The target was the addiction module toxin RelE from an unclassified Nostoc, possibly just one domain of it: MYKIEFSPKAERAFSKLSELVREKITLKIDNLTFDPRPPGVKKLKGGKNQYRIRVENYRILYTIEDSILLILIVDLGDRKEIYKNM

The starting antibody Fv, with its heavy and light chains each numbered sequentially, was: VH: QVQLVETGGGLVQPGGSLRLSCEASEITISDYAMTWVRQAPGKGLEWVSLIDVGGNTQLSDSLKGRFTVSRDNSKNTMNLEMNSLRAGDTAVYYCARVDAPGFDAMDVWGQGTTVTVSS VL: AIQLTQSPSSLSASVGDRVTITCQATHDTYNEVNWYQQKPGKAPKLLIYDDDILHTGVPSRFSGSGFGTTFTFTISSLQPEDIATYFCHQDLEDFDIFGPGTKVEIK

The two are predicted to dock like this:
Amino acid sequence: MYKIEFSPKAERAFSKLSELVREKITLKIDNLTFDPRPPGVKKLKGGKNQYRIRVENYRILYTIEDSILLILIVDLGDRKEIYKNM
Amino acid sequence: QVQLVETGGGLVQPGGSLRLSCEASEITISDYAMTWVRQAPGKGLEWVSLIDVGGNTQLSDSLKGRFTVSRDNSKNTMNLEMNSLRAGDTAVYYCARVDAPGFDAMDVWGQGTTVTVSS
Amino acid sequence: AIQLTQSPSSLSASVGDRVTITCQATHDTYNEVNWYQQKPGKAPKLLIYDDDILHTGVPSRFSGSGFGTTFTFTISSLQPEDIATYFCHQDLEDFDIFGPGTKVEIK
Repeated sequence: MYKIEFSPKAERAFSKLSELVREKITLKIDNLTFDPRPPGVKKLKGGKNQYRIRVENYRILYTIEDSILLILIVDLGDRKEIYKNM
Repeated sequence: QVQLVETGGGLVQPGGSLRLSCEASEITISDYAMTWVRQAPGKGLEWVSLIDVGGNTQLSDSLKGRFTVSRDNSKNTMNLEMNSLRAGDTAVYYCARVDAPGFDAMDVWGQGTTVTVSS
Repeated sequence: AIQLTQSPSSLSASVGDRVTITCQATHDTYNEVNWYQQKPGKAPKLLIYDDDILHTGVPSRFSGSGFGTTFTFTISSLQPEDIATYFCHQDLEDFDIFGPGTKVEIK
């Protein structure tokens, strides 16, 4: 079972979301602990070992370190904002 | 401004070989995924190959075994080696940068180099 | 095999008309669509990525949307400089695919 960590940037972005959005994102992130590459995941070719999942209009960017069972949430936010700040 | 310039196109006989080069300016090519896309006369766009940030390569299934994509970081170029050329390989060949901010679209294109395979 | 189709294959419309192009994936790839414009004799140019986000410098008359396997591209008020062929595109894990293109002309 993978462990989830947030970057400082991702933690700040998460705290700014509405309660309803935070709940939806939390459910999706929690599923990553069992399946780090779920259906609908996209491996980003322009990034190094980065993945993206979707929750409505929101995107969650993360890395997977299989050797230590770690998922680092690098950034998250509305899709029109998140791609500008990678 | 970022520019991509393709070179190496020309007239070649069937069974011949060509090497295309894509030179980038204003960027370090190894920071981006880079792709080759071709367009036969009067036809649509056809994906050829990609080399990702980590240096891993992908090629269209129909071109495996005949084409090879590579990157030369010292020259800031991406290359396409084309062997066993056929009439169906006649096209304009474009190189393009895949945007690194995570949406993986081709945001910068070269103007293309023309390959003509003719008897 | 996964393919993108586009309809119509060509169209002719007047300046000021609303133009809509549909891109259809044969299988759900869970990916968004990008749209490119190619003017005669020129290289393609990115217009829209991630279904509906305008690339820098693209006029607001261009828009896109997508749901499931159906994606649309719209020019709200066709201009003379919009004469071009428009392609949809998906980047997949092991390869990329393009739609066959839609040629847009002015009457």

Every structure and binding outcome here was predicted by computation, and none was measured.

The first round put valine in place of heavy Pro101, and on a quick pass it seemed neutral for predicted binding. This CDR-H3 proline had only grazed the target's Tyr83 and Met86, whereas valine rested against Tyr83. Heavy Gln58 gained a hydrogen bond to the target's Lys45, but heavy Asp104 slipped off its Lys42. The changes may have cancelled out, and the starting design remained the parent, the design on which the next substitutions were made.

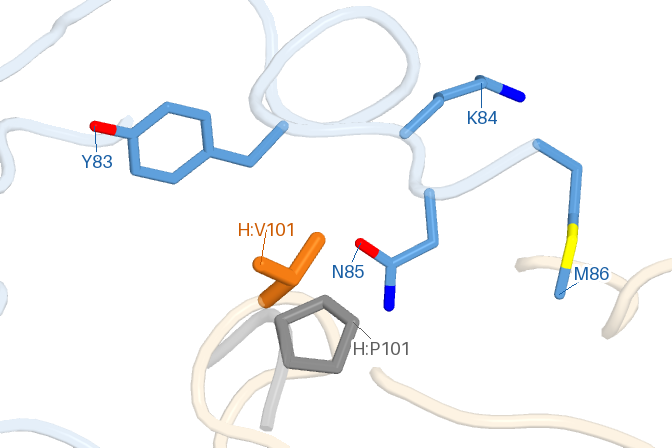
Valine in place of heavy Pro101 near the target's Tyr83 and Met86, with the old side chain gray, the new one orange and target residues blue. Here and below, any dashes link polar atoms that lie close in one sampled model; the text counts only contacts that most of the models share.

Round two put methionine in place of heavy Pro101, valine in place of heavy Phe103 and tryptophan in place of heavy Asp104. In the prediction, this variant performed far worse than the parent. Phe103 had lain against the target's Tyr83, and Asp104 had hydrogen-bonded to the backbone of its Lys45 and Gly46. No reliable complex emerged, so a bulky ring disrupting that polar site was only one possible explanation.

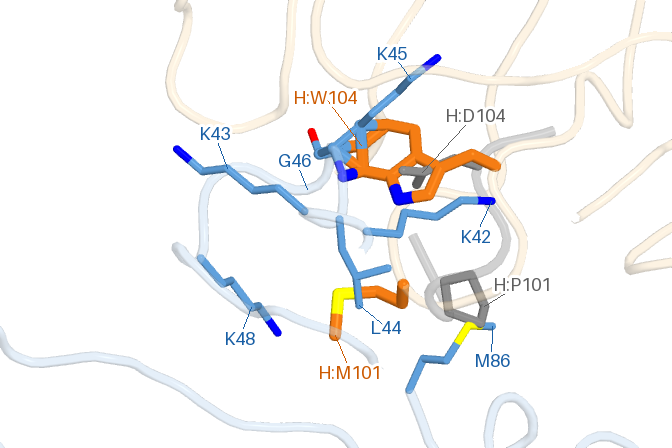
Tryptophan in place of heavy Asp104 and methionine in place of heavy Pro101, with target residues Lys42 to Gly46 and Met86.

Round three brought isoleucine in place of heavy Ala100, serine in place of light Asp50 and leucine in place of light Ile53. The mutant was expected to bind about as avidly as the parent, which stayed. In CDR-L2, serine gave up the aspartate's salt bridges to the target's Arg59 and Arg79 but still hydrogen-bonded to Arg79. Leucine kept isoleucine's contacts, while heavy Ile100 reached the target's Tyr83, perhaps offsetting the lost charge.

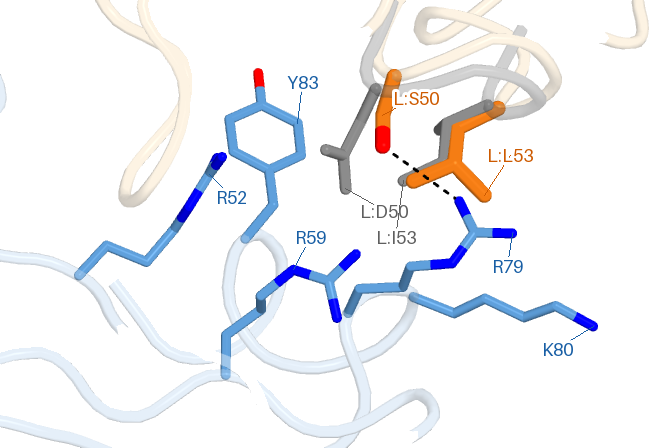
Serine in place of light Asp50 and leucine in place of light Ile53, beside the target's Arg59, Arg79 and Lys80.

Round four was asparagine in place of heavy Asp104, and predicted binding was better than the parent's. Aspartate had hydrogen-bonded to the target backbone at Lys45 and Gly46. Asparagine bonded at Lys43 and Lys45 instead and nestled against Leu44, while light Glu32 gained a salt bridge to the target's Lys42. An amide can donate hydrogen bonds to backbone carbonyls, which a carboxylate cannot, and that may be why it suited even this lysine-rich loop. This became the parent.

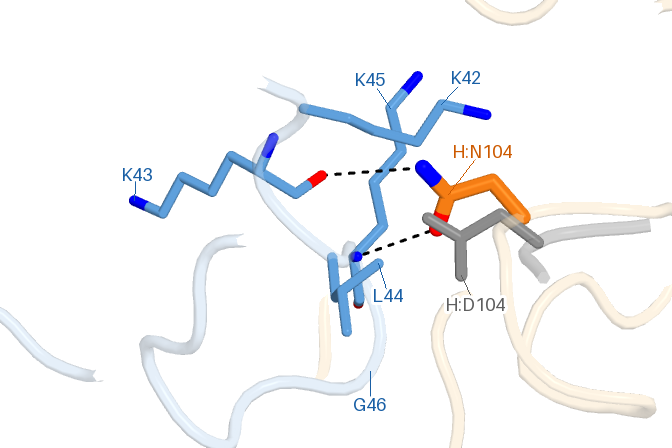
Asparagine in place of heavy Asp104, along the target's Lys42 to Gly46.

With tyrosine in place of heavy Phe103 and lysine in place of light Glu32, round five's complex was predicted to form far less readily. Glu32, in CDR-L1, had paired with the target's Lys42, Arg52, Arg54 and Arg59. A lysine facing so much positive charge would probably be repelled, but no trustworthy structure was obtained, and the tyrosine's share stayed unknown.

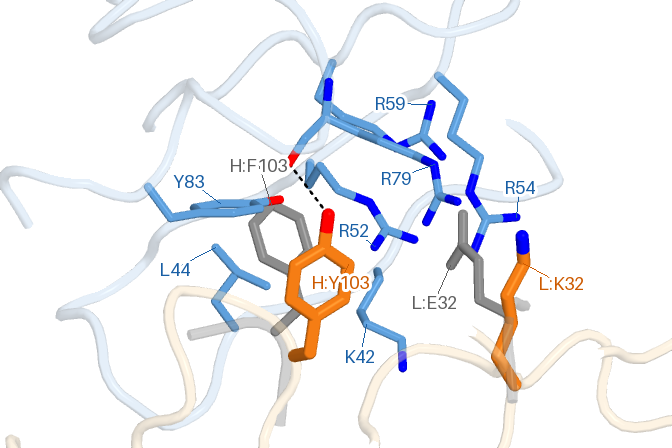
Tyrosine in place of heavy Phe103 and lysine in place of light Glu32, with the target's Lys42, Arg52, Arg54, Arg59 and Tyr83.

Round six combined tryptophan in place of heavy Leu50, glycine in place of light Tyr49 and arginine in place of light Asp50. The predicted effect on binding was strongly negative. Leu50 had leaned on the target's Lys45, the framework residue Tyr49 on its Tyr83, and Asp50 had paired with its Arg59 and Arg79. The model found no convincing arrangement. Crowding, the missing ring and charge repulsion could each have contributed.

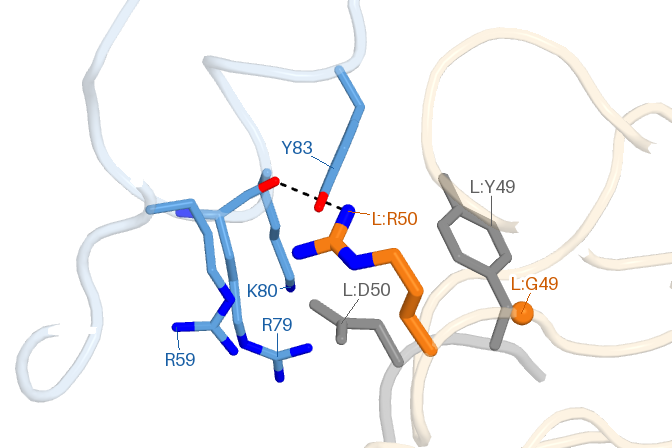
Arginine in place of light Asp50 and glycine in place of light Tyr49, near the target's Arg59, Arg79 and Tyr83.

Round seven put serine in place of heavy Pro101, leucine in place of light Glu93 and serine in place of light Asp96. At first look, this seemed to hurt predicted binding. The antibody docked differently, with neither serine in lasting contact and Leu93 against the target's Lys80. Asp96's salt bridge to the target's Lys45 was gone, suggesting that CDR-L3's acidity had helped set the orientation, although losing the stiff proline may also have mattered.

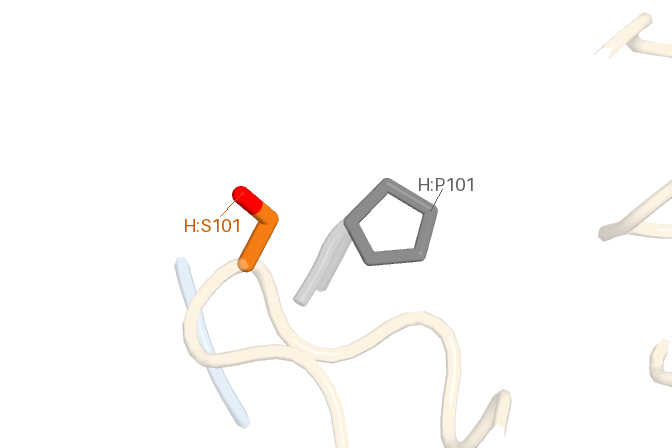
Serine in place of heavy Pro101, with the old binder laid onto the new pose and no target residue near enough to draw.

In round eight, arginine went in place of heavy Asn104, and glutamine in place of both light Glu32 and light Glu93. Against the target, the modelled variant fared far worse than the parent. It lacked the asparagine that had gripped the target's backbone and the glutamate that had paired with its arginines, and no dependable pose was found. Arginine beside a lysine-rich loop was a plausible culprit, though it was never tested alone.

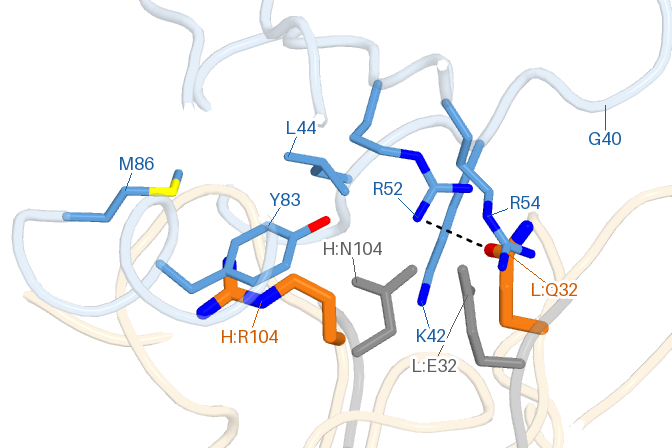
Glutamine in place of light Glu32 and arginine in place of heavy Asn104, with the target's Lys42, Leu44, Arg52 and Arg54.

Round nine tried tryptophan in place of light Asn31 and leucine in place of light Tyr49. This mutant was predicted to bind much as the parent did, and it was not kept. Asparagine had only brushed the target, while tryptophan spread over its Gly40, Val41 and Lys42, and leucine still met its Tyr83. However, light Tyr30 left the target's Gly40 and light Glu32 lost its bridge to Lys42, so the big ring may just have displaced its neighbours.

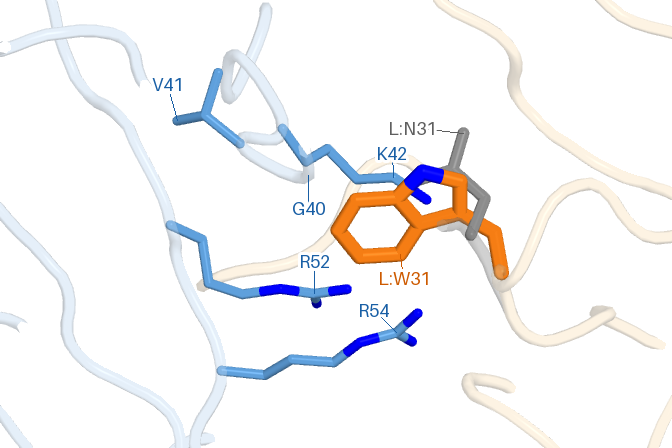
Tryptophan in place of light Asn31, by the target's Gly40, Val41 and Lys42.

Round ten had glycine in place of heavy Pro101, serine in place of light Asp91 and threonine in place of light Asp96. Computed binding was worse than the parent's. The aspartates' salt bridges to the target's Lys42 and Lys45 disappeared, and the antibody shifted, bringing Ser91's backbone to the target's Arg79. As in round seven, removing the proline together with CDR-L3 charge appeared to unsettle the docking.

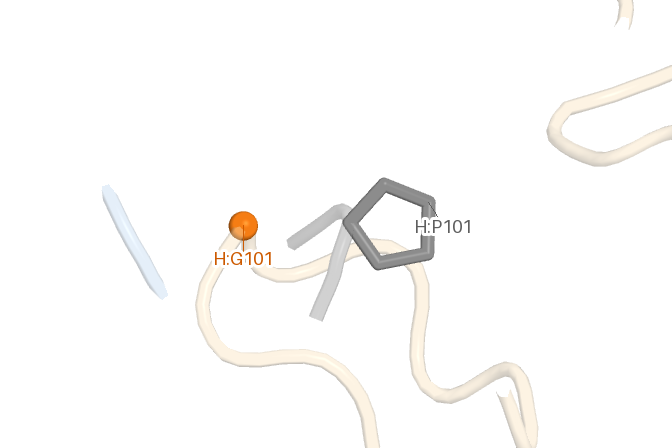
Glycine in place of heavy Pro101, with the old binder laid onto the new pose and no target residue within drawing range.

Given tyrosine in place of heavy Gln58 and glutamate in place of light Asn31, the round eleven complex was expected to form about as readily as before. Both sites had been marginal, and now tyrosine lay against the target's Lys45 while glutamate paired with its Lys42. But light Glu32 and light Asp96 lost their bridges to Lys42 and Lys45, respectively. The lysines seemed merely to have changed partners, and the parent stood.

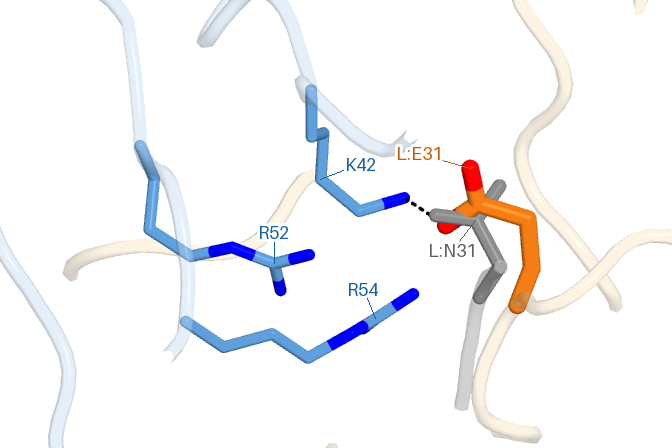
Glutamate in place of light Asn31, near the target's Lys42, Arg52 and Arg54.

Round twelve put leucine in place of light Asn31 and phenylalanine in place of light Tyr49, and the predicted effect on binding was positive. Leucine settled against the target's Lys42, whose long carbon stem can suit a nonpolar neighbour, and phenylalanine kept the contact with its Tyr83. Heavy Phe103 moved from the target's Tyr83 to Ile82, and light Asp50 gained a salt bridge to Arg52. Neither substitution could be credited alone, and both passed into the new parent.

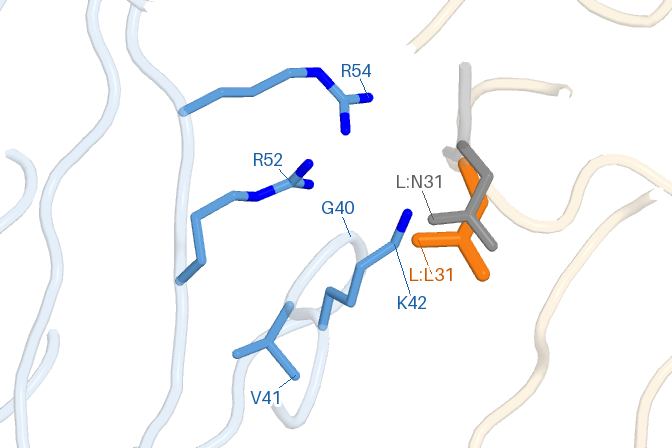
Leucine in place of light Asn31, with the target's Gly40, Val41 and Lys42.

Round thirteen placed aspartate in place of heavy Asn104, tryptophan in place of light Tyr30 and histidine in place of light Leu31. On a quick reading, predicted binding suffered. Aspartate kept the hydrogen bond to the target's Lys45 backbone but lost the one at Lys43. Tryptophan covered the target's Pro39 and Gly40 without tyrosine's backbone bond to Arg54, and histidine stayed on Lys42. The result agreed with round four's preference for the amide, without isolating it.

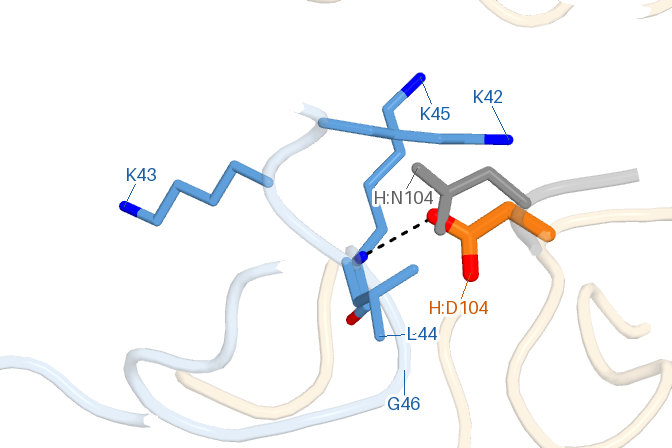
Aspartate in place of heavy Asn104, beside the target's Lys43, Leu44 and Lys45.

Round fourteen tested threonine in place of heavy Asp31 and glutamine in place of heavy Asp52. The variant performed on par with the parent in the prediction and was set aside. The aspartates, in CDR-H1 and CDR-H2, had only skimmed the target's Gly46 and Lys45. Threonine made no lasting contact and glutamine remained peripheral, so these charges at the rim apparently contributed little.

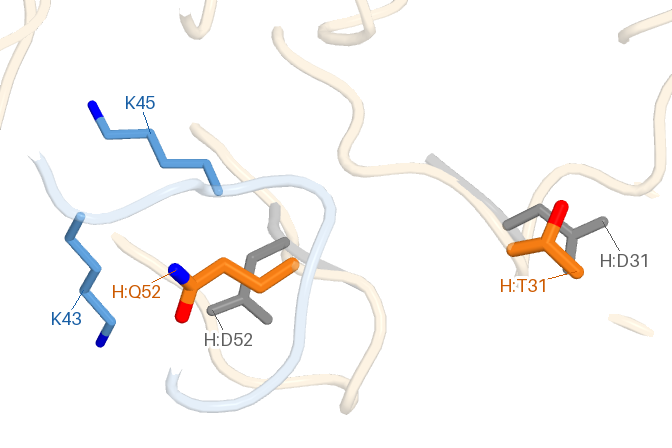
Glutamine in place of heavy Asp52 and threonine in place of heavy Asp31, with the target's Lys43 and Lys45.

Round fifteen used isoleucine in place of light Phe49 and asparagine in place of light Asp91, giving a mutant expected to bind less avidly than the parent. Isoleucine still touched the target's Tyr83, but asparagine lost the salt bridge to its Lys42, and light Asp96 also let go of its Lys45. Although light Asp50 picked up Lys42, the weakened CDR-L3 pairing seemed the likelier cause.

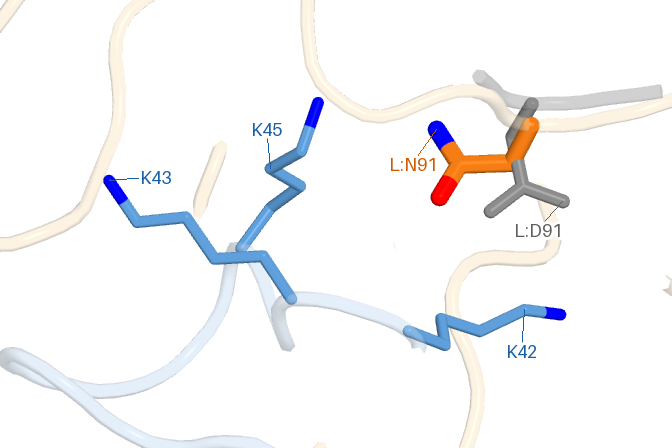
Asparagine in place of light Asp91, near the target's Lys42, Lys43 and Lys45.

In round sixteen came tyrosine in place of heavy Gly54, isoleucine in place of heavy Asn104 and glutamine in place of light Asp91. Modelled binding was far worse than the parent's. Tyrosine found new contacts at the target's Lys48 and Asn49. Isoleucine, though, could not make asparagine's hydrogen bonds to the target backbone, and glutamine exchanged the Lys42 salt bridge for contact with Lys45. Added packing apparently could not replace those polar anchors.

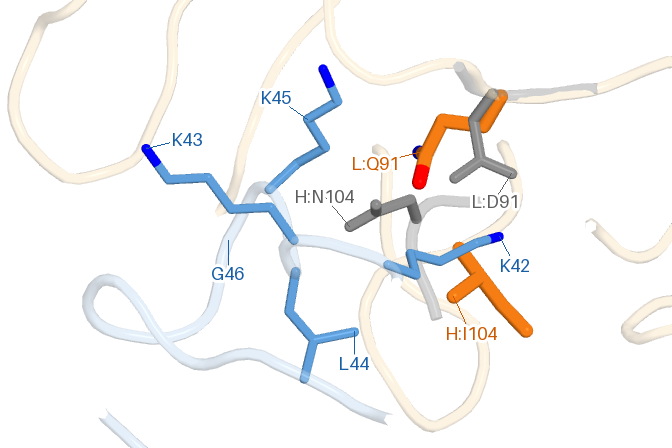
Isoleucine in place of heavy Asn104 and glutamine in place of light Asp91, along the target's Lys42 to Gly46.

With glutamate in place of heavy Ala100, glutamine in place of light Glu32 and tryptophan in place of light Phe49, round seventeen's complex was predicted to form more readily. Alanine had touched the target's Gly46, and glutamate reached Leu44 and Met86 as well, without a salt bridge. Tryptophan lay on the target's Tyr83, which gained a hydrogen bond from heavy Asp99. Glutamine traded the bridges to the target's Arg52, Arg54 and Arg59 for a hydrogen bond to Arg52, so that charge was dispensable here. Broader packing may have made the difference, and all three substitutions entered the parent.

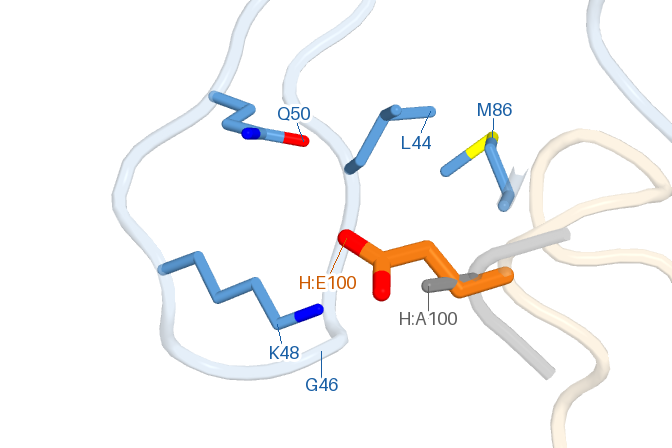
Glutamate in place of heavy Ala100, among the target's Leu44, Gly46 and Met86.

Round eighteen put asparagine in place of light Tyr30 and phenylalanine in place of light Trp49, with a negative predicted effect on binding. Asparagine left the target's Pro39 for Gly40 and a hydrogen bond to Arg54. Phenylalanine still met the target's Tyr83, but heavy Asp99 lost its bond there and light Asp50 lost its bridge to Arg79. The larger ring may have supported those neighbours, though losing the tyrosine could equally have mattered.

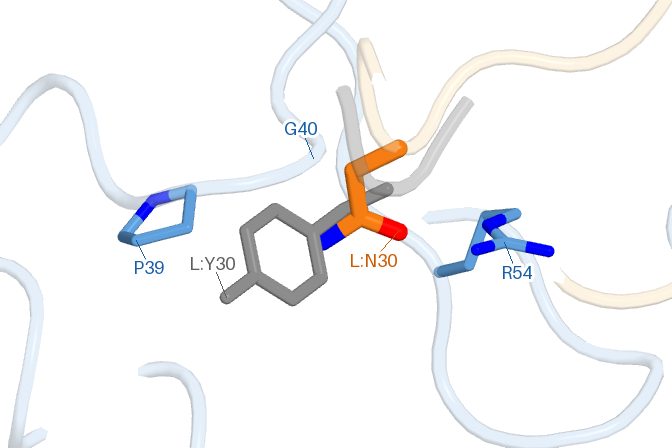
Asparagine in place of light Tyr30, by the target's Pro39, Gly40 and Arg54.

The best design overall was therefore round seventeen's, predicted to bind far better than the start and modelled with a confident interface. It carried heavy Glu100 and Asn104 and light Leu31, Gln32 and Trp49: VH: QVQLVETGGGLVQPGGSLRLSCEASEITISDYAMTWVRQAPGKGLEWVSLIDVGGNTQLSDSLKGRFTVSRDNSKNTMNLEMNSLRAGDTAVYYCARVDEPGFNAMDVWGQGTTVTVSS VL: AIQLTQSPSSLSASVGDRVTITCQATHDTYLQVNWYQQKPGKAPKLLIWDDDILHTGVPSRFSGSGFGTTFTFTISSLQPEDIATYFCHQDLEDFDIFGPGTKVEIK

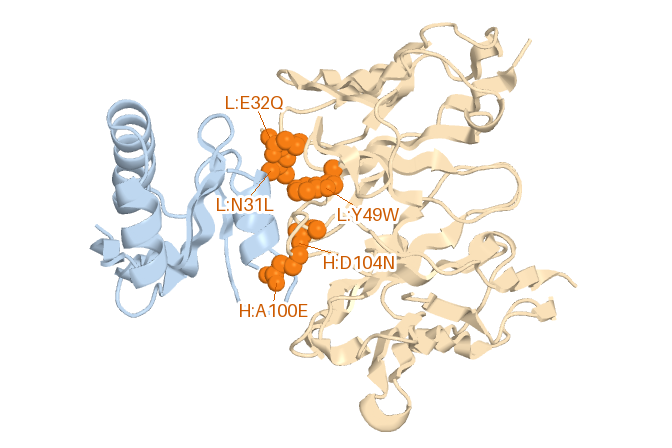
The whole final complex, with the target pale blue, the binder pale orange and side chains that differ from the start as orange spheres.

So what did this target want? Along its loop from Lys42 to Gly46, the predictions favored a small amide at heavy 104 to bond with the backbone, the only gain traced to a single substitution. They also favored keeping aspartates at light 91 and 96 to meet the target's Lys42 and Lys45. Facing its Arg52, Arg59 and Arg79, the best design had light Asp50, Asp52 and Gln32, although neutral polar residues were tolerated at light 32 and 50 alongside other changes.

Around those polar contacts, the predictions favored close packing: heavy Phe103 among the target's Leu44, Ile82 and arginines, heavy Glu100 and Pro101 by its Met86, light Tyr30 and Leu31 along its Pro39 to Lys42, and an aromatic ring at light 49 on its Tyr83. They argued against new positive charge facing this basic surface, bulky or greasy residues at heavy 104, and removing the CDR-L3 aspartates, though each of those warnings came from substitutions made in combination.